A tryptophan at the end of a loop rich in glycine and proline marks the binding site on this target, a TssQ family T6SS-associated lipoprotein from Oxalobacteraceae. The binder is a helical minibinder of 65 residues. All structures and changes in binding described here are computed from modelled interfaces, not measured.

Target sequence: MNLPIKLIIAFSLAGCASTQNAPAPAPAPAPAPAQPAPPSADTVALRDGIGLYNQGDFNGAIKRLGAAEITSGGSKARQLEALKYQAFSYCVTARKALCGKQFEKALKLDPAFDLAPGEHGHPLWGPVFTRLKKAK

Starting binder sequence: MSKEELKKKLKEIIQEEIEIAKLMKSLSEEEYENGSGGRRELAEKLINLYEYLFVELVLEKNKLD

Predicted starting complex, target first:
Amino acid sequence: MNLPIKLIIAFSLAGCASTQNAPAPAPAPAPAPAQPAPPSADTVALRDGIGLYNQGDFNGAIKRLGAAEITSGGSKARQLEALKYQAFSYCVTARKALCGKQFEKALKLDPAFDLAPGEHGHPLWGPVFTRLKKAK
Amino acid sequence: MSKEELKKKLKEIIQEEIEIAKLMKSLSEEEYENGSGGRRELAEKLINLYEYLFVELVLEKNKLD
């Protein structure tokens, strides 16, 4: 157990490290594997609201889709989609006047707003939307 | 089996049908995006069908509450 050997090894290692050419700063570690950016607040709120619709919680969907993240801070595209699903939720719960109001808001926001493929002609909301399109 | 146990089993069966309708709608939407011509037209009709069935099944399930 040799104090001199430990000192010599430490001195040699210190000599190498004492060149103080600490290796050039390691290149910044490669960025972690690209993680998708977190979704925006309006995207999260929209997904949550459509999820509630798909669970059959129509009142929950209406409430979530009215969140400020969408109505105040959201993109036009997400605002339109939220209004559409609010209208669907109203129409399927026999609230046709409120259904029509949400479609009207969507058409005011974007006069080119239209239902997605397969959404036209639905018995509960199709007549409401068609009437509003004709009235334009 | 009690009336409440029977309603619970019926809600479970309806919930399985709801999941199938949602899956079929999702598959039809995928076909719409990837298809053309008559296949795309059929996919649009299937989206319409399965959205309608989804709503009706959800409303029937909710009546059992």

The target loop runs from P117 to W125, beside a mostly helical patch formed by Y53, N54, G56, F58 and V92. From the binder's first helix, K22 reaches target N54 and Y32 rests on target P117. The second helix supplies the rest of the interface, with binder E44, I47, N48 and Y52 along the loop, F54, V55 and V58 on the patch, and E51 spanning both. Each variant is made from and compared with the parent, the best design so far, initially the starting sequence.

The variant carrying L6E, S28N and E44D ranks worse than the parent. Binder positions 6 and 28, in the first helix, make no lasting target contact before or after. The shorter aspartate at 44 trades packing against target P117 for a hydrogen bond to the G118 backbone. This may be a poor exchange, although the other replacements could also unsettle the binder's fold.

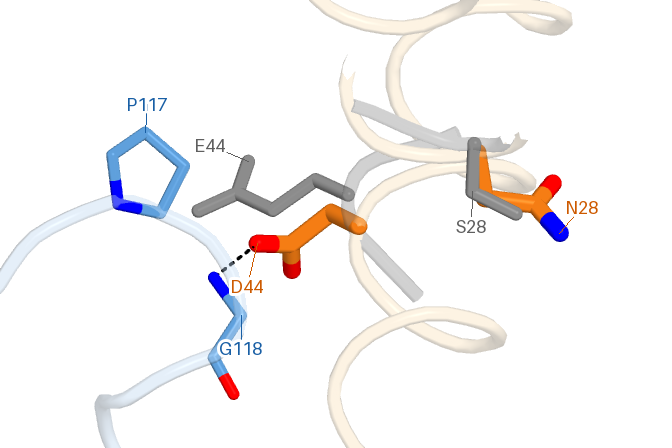
E44D and S28N are shown with target P117 and G118, with old side chains in gray, new ones in orange and target residues in blue. Each close-up shows one of several predicted models, with close polar atoms joined by dashes; the discussion ignores those that don't recur across predictions.

With Y32N, E51V and N62S, predicted affinity decreases sharply. In the parent, binder Y32 lies against target P117, binder E51 hydrogen-bonds to target Y53 and touches W125, and binder N62 grazes target G56. The variant cannot be placed reliably. Valine's inability to form a side-chain hydrogen bond is one possible cause.

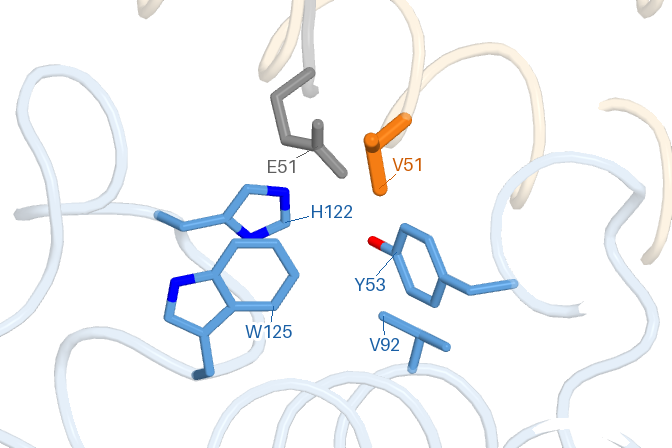
E51V is overlaid on the parent's pose beside target Y53, V92, H122 and W125.

Together, I47L, N48L and E56D are predicted to be harmful. Binder L48 lies against target G118, G121 and H122 but lacks the asparagine's hydrogen bonds to the G118 and H120 backbone. Binder position 47 loosens its contact with target G118, and position 56 loses its faint touch on target L124. Although binder E51 gains contact with target H122, extra packing apparently does not make up for these losses.

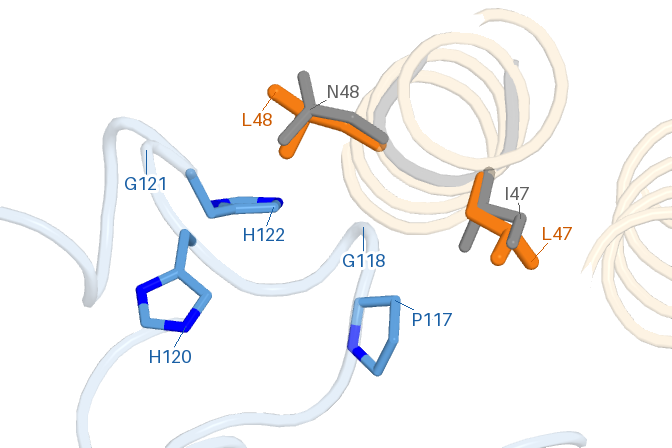
N48L and I47L appear with target P117, G118, H120, G121 and H122.

The single replacement K22S ranks far worse. The binder's lysine extends from the first helix to donate a hydrogen bond to the backbone of target N54, and with serine no dependable binding mode emerges. Serine can also donate a hydrogen bond, but is probably too short to cross the gap.

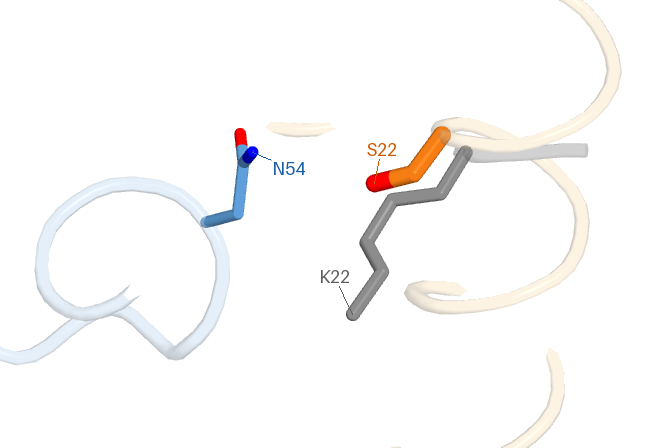
K22S is shown with target N54.

K63A is predicted to be harmless, ranking about level with the parent, and is not carried forward. Neither side chain at this position, near the end of the binder's second helix, steadily engages the target. The modelled pose shifts without evident benefit.

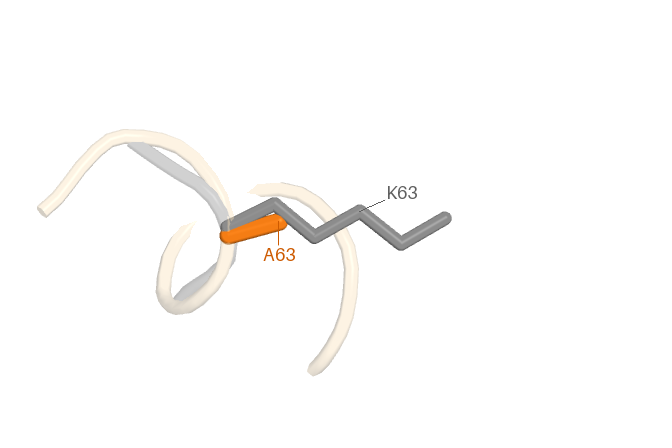
K63A is shown with the parent overlaid on the new pose and no target residue close enough to draw.

Predicted affinity decreases greatly with E44L. Leucine still sits against target P117, but binder Y32 loses that proline, and binder N48 loses its hydrogen bonds to the backbone of target G118 and H120. The glutamate therefore seems to help align neighbouring side chains with the loop, a role that hydrophobic contact alone does not fill.

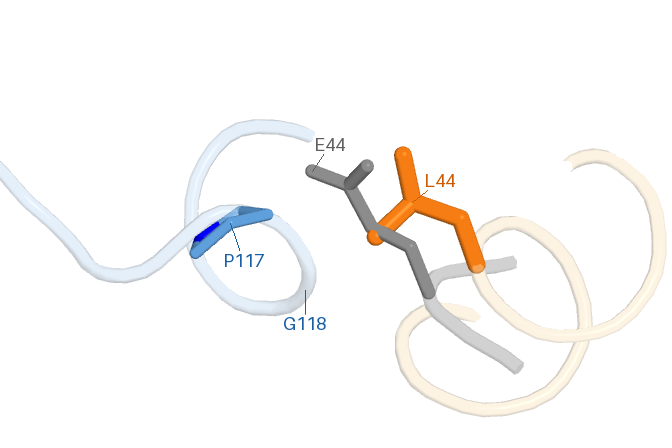
E44L is shown beside target P117 and G118.

E33K leaves predicted affinity essentially unchanged, and the parent is retained. Although it adjoins binder Y32 in the first helix, position 33 has no persistent target contact with either residue, which probably explains why it tolerates a reversal of charge.

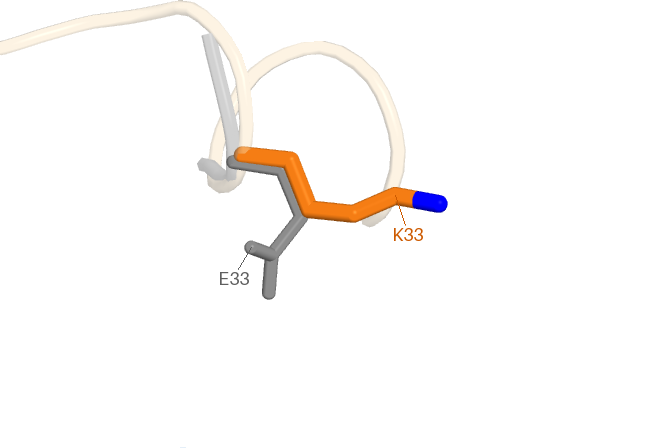
E33K is shown with no target residue within drawing range.

K22D is predicted to be very harmful. The hydrogen bond from binder K22 to the backbone of target N54 gives way to a complex with no well-defined arrangement. Aspartate is short, like serine, and cannot normally donate to a backbone carbonyl. Both results suggest a need for a long donor here.

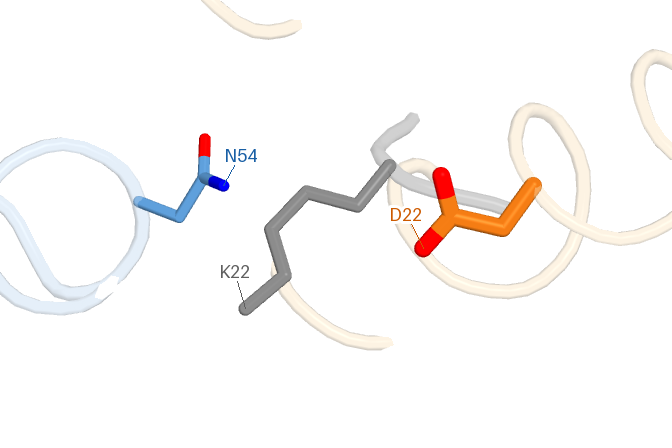
K22D is overlaid on the parent's pose near target N54.

A variant combining Y32W, E44H and F54I ranks far worse. Binder Y32 and E44 originally share target P117, while binder F54 covers target Y53 and N54. The new placement is too uncertain to assign contacts. Crowding around the proline and loss of the flat phenyl ring are both plausible causes.

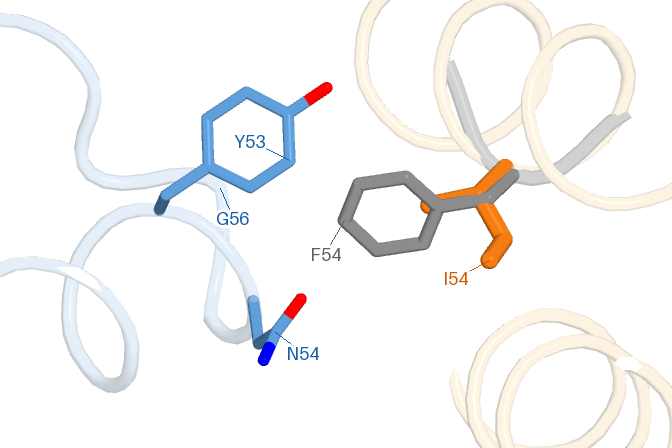
F54I is overlaid on the parent's pose with target Y53, N54 and G56.

When K22L, E44F and F54M are introduced, predicted affinity decreases steeply. Leucine cannot reproduce the lysine's bond to target N54, phenylalanine brings bulk beside target P117, and methionine substitutes a flexible chain for the ring against target Y53. No trustworthy pose results, and the contributions cannot be separated.

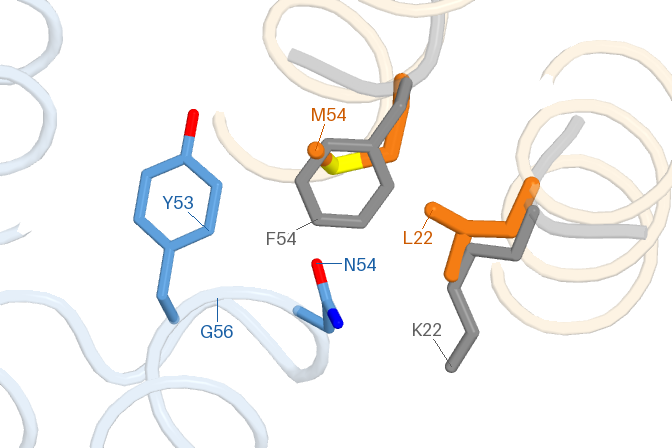
F54M and K22L appear with target Y53, N54 and G56.

With N48T, predicted affinity increases greatly, and this variant becomes the parent. Threonine keeps the hydrogen bond to the backbone of target G118, gives up that to H120, and packs against G121 in place of G118. Binder E51 gains packing with target Y53 and H122, and binder Y52 with target L124. A compact polar residue may let the helix settle closer to the loop, whose glycines leave the backbone exposed.

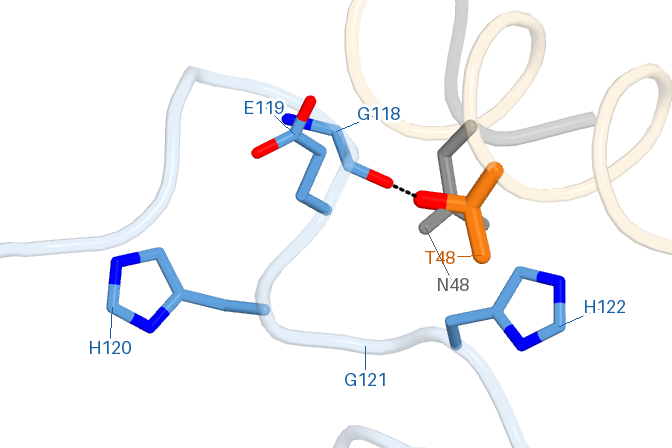
N48T is shown with the target loop from G118 to H122.

Against this new parent, I47E, E51D and F54V rank far worse. The parent's contacts at these positions involve target G118, the Y53, H122 and W125 cluster, and N54, whereas the variant has no reliable placement. Shorter side chains at binder 51 and 54 may fail to reach target Y53, and a charge at binder 47 may suit the loop poorly.

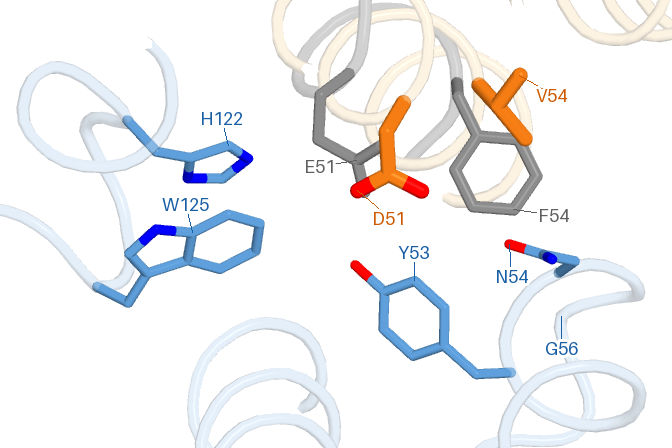
E51D and F54V appear with target Y53, N54, G56, H122 and W125.

The combination of Y32V, E51R and V58L is predicted to be strongly harmful. It shrinks the residue on target P117, reverses the charge facing target Y53 and H122, and enlarges the residue against target G56 and F58. The resulting geometry is uncertain, but arginine may be too long for the space that glutamate occupies.

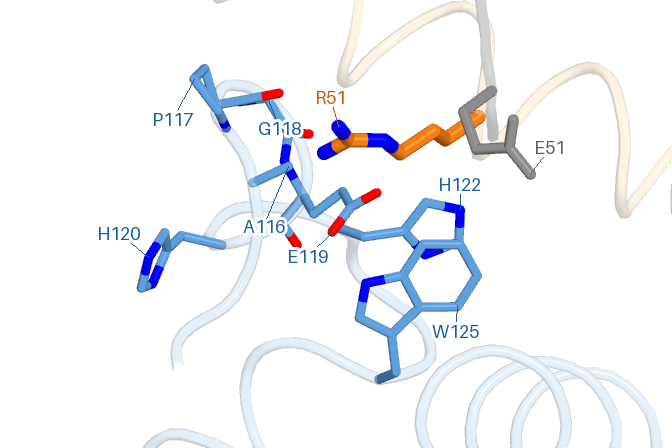
E51R is overlaid on the parent's pose beside target A116 to H120, H122 and W125.

E44Q, E51H and Y52H bring a large decrease in predicted affinity. Binder Q44 stays on target P117 but lacks the hydrogen bond to the G118 backbone that glutamate makes in this parent. Binder H51 still bonds to target Y53 and packs with W125 and now F88, while binder H52 keeps only target P123. Neither histidine packs against target H122, which may matter more than the added contact between binder T48 and target G118.

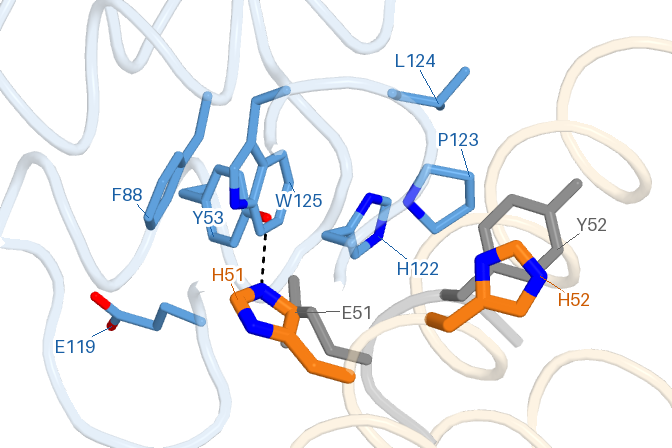
E51H and Y52H are shown with target Y53, F88, E119 and H122 to W125.

The variant with I47T, F54Y and E56P ranks far below the parent. Its contacts cannot be assigned with confidence, whereas the original residues meet target G118, Y53 and N54 and brush L124. Proline may disrupt the binder's second helix because it lacks a backbone amide hydrogen, so the result says little about tyrosine or threonine individually.

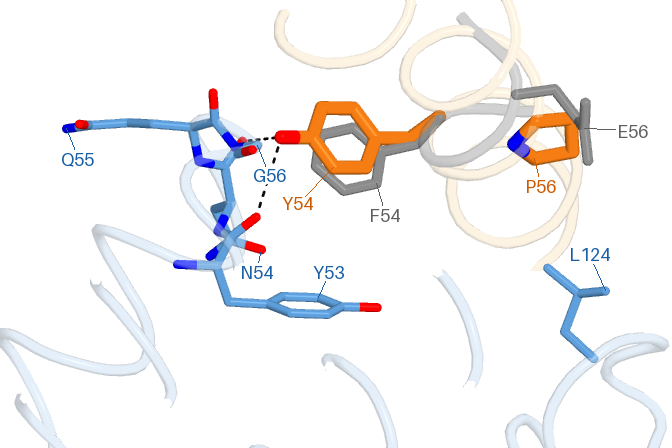
F54Y and E56P appear with target Y53 to G56 and L124.

Predicted affinity decreases markedly with E51V, Y52F and V55L. The changes remove the hydrogen-bond partner of target Y53, take the hydroxyl off the ring lying along target H122 to L124, and add bulk against target V92. As in the earlier variant containing E51V, no convincing pose is found, although neither variant isolates that replacement.

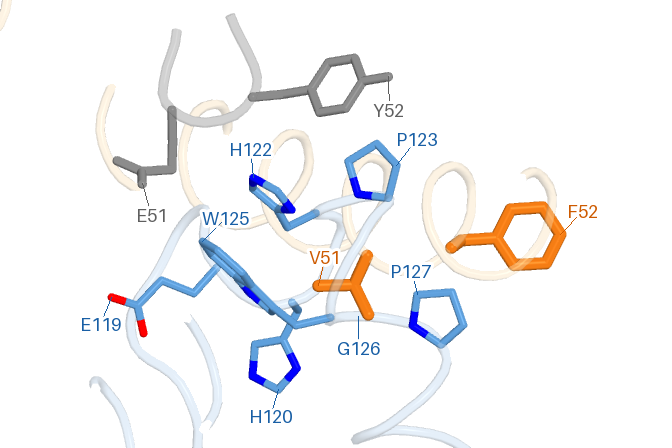
E51V and Y52F are overlaid on the parent's pose near target residues including H122, P123 and W125.

L27A, E56Q and V58A are jointly predicted to be helpful, and all are carried forward into a new parent. Binder position 27 remains without steady target contact, and Q56 only skims target L124, as glutamate does. Binder A58 keeps contact with target F58 but releases G56. Binder L59 now also meets target F58, and binder N62 hydrogen-bonds to the backbone of target G56. The smaller alanine may let the end of the helix approach, but cannot be credited alone.

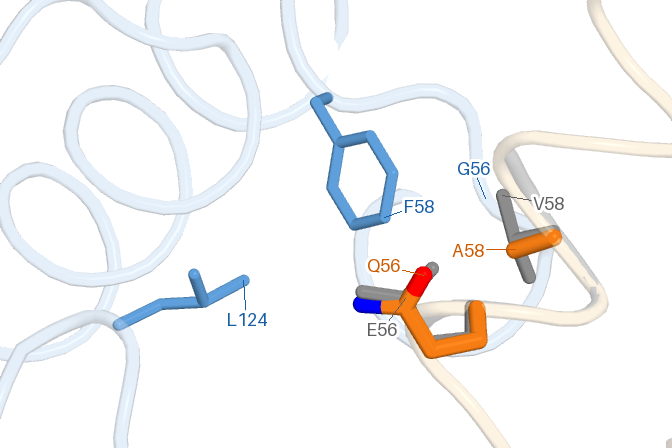
V58A and E56Q are shown with target G56, F58 and L124, with the earlier binder overlaid on the new pose.

Introducing E44H, T48R and Y52T gives a variant that ranks far worse. Binder H44 preserves the contacts with target P117 and G118, and binder R48 bonds to the backbone of target H120 instead of G118. Binder T52 retains only target P123. Binder E51 also loses target H122, and binder F54 loses target F58. The bulky arginine and the missing aromatic ring may together unseat the helix.

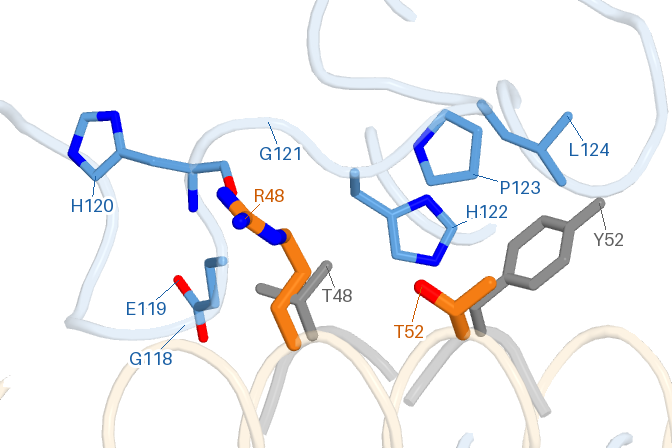
T48R and Y52T appear with the target loop from G118 to L124.

The best design overall carries L27A, N48T, E56Q and V58A. It ranks far better than the starting binder, and its interface is predicted with confidence.

Final binder sequence: MSKEELKKKLKEIIQEEIEIAKLMKSASEEEYENGSGGRRELAEKLITLYEYLFVQLALEKNKLD

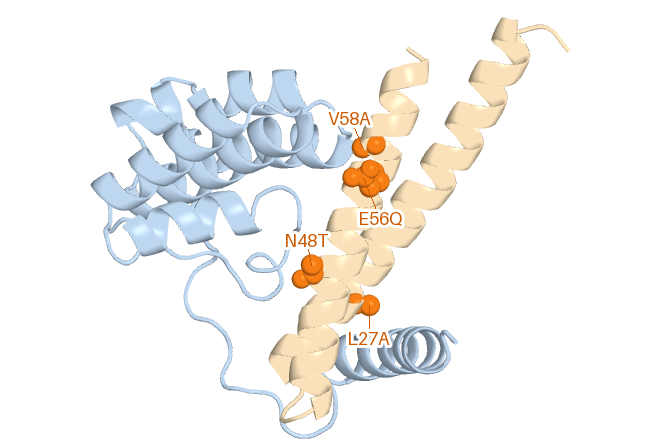
The final complex is shown with the target in pale blue, the binder in pale orange and side chains that differ from the start as orange spheres.

The predictions favor a helix lying close along the target's loop, with a small hydrogen-bonding residue at binder position 48 facing target G118 and G121. Threonine there is the only gain traced to a single replacement. Single replacements also support keeping the long donor K22 on the binder for the backbone of target N54, and binder E44 beside target P117 and G118.

Less directly, the combined variants favor binder E51 among target Y53, H122 and W125, aromatic binder residues at 32, 52 and 54, and aliphatic I47 and V55 against target G118 and V92, respectively. Near target G56 and F58, the preferred binder has a small A58, with L59 packing and N62 hydrogen-bonding. The predictions disfavor short side chains at binder 22 and leucine at 44 and, more tentatively, bulky residues at 48, replacement of E51, loss of the aromatic rings and proline within the second helix. Binder positions 33 and 63 tolerate the replacements tried but offer no predicted gain.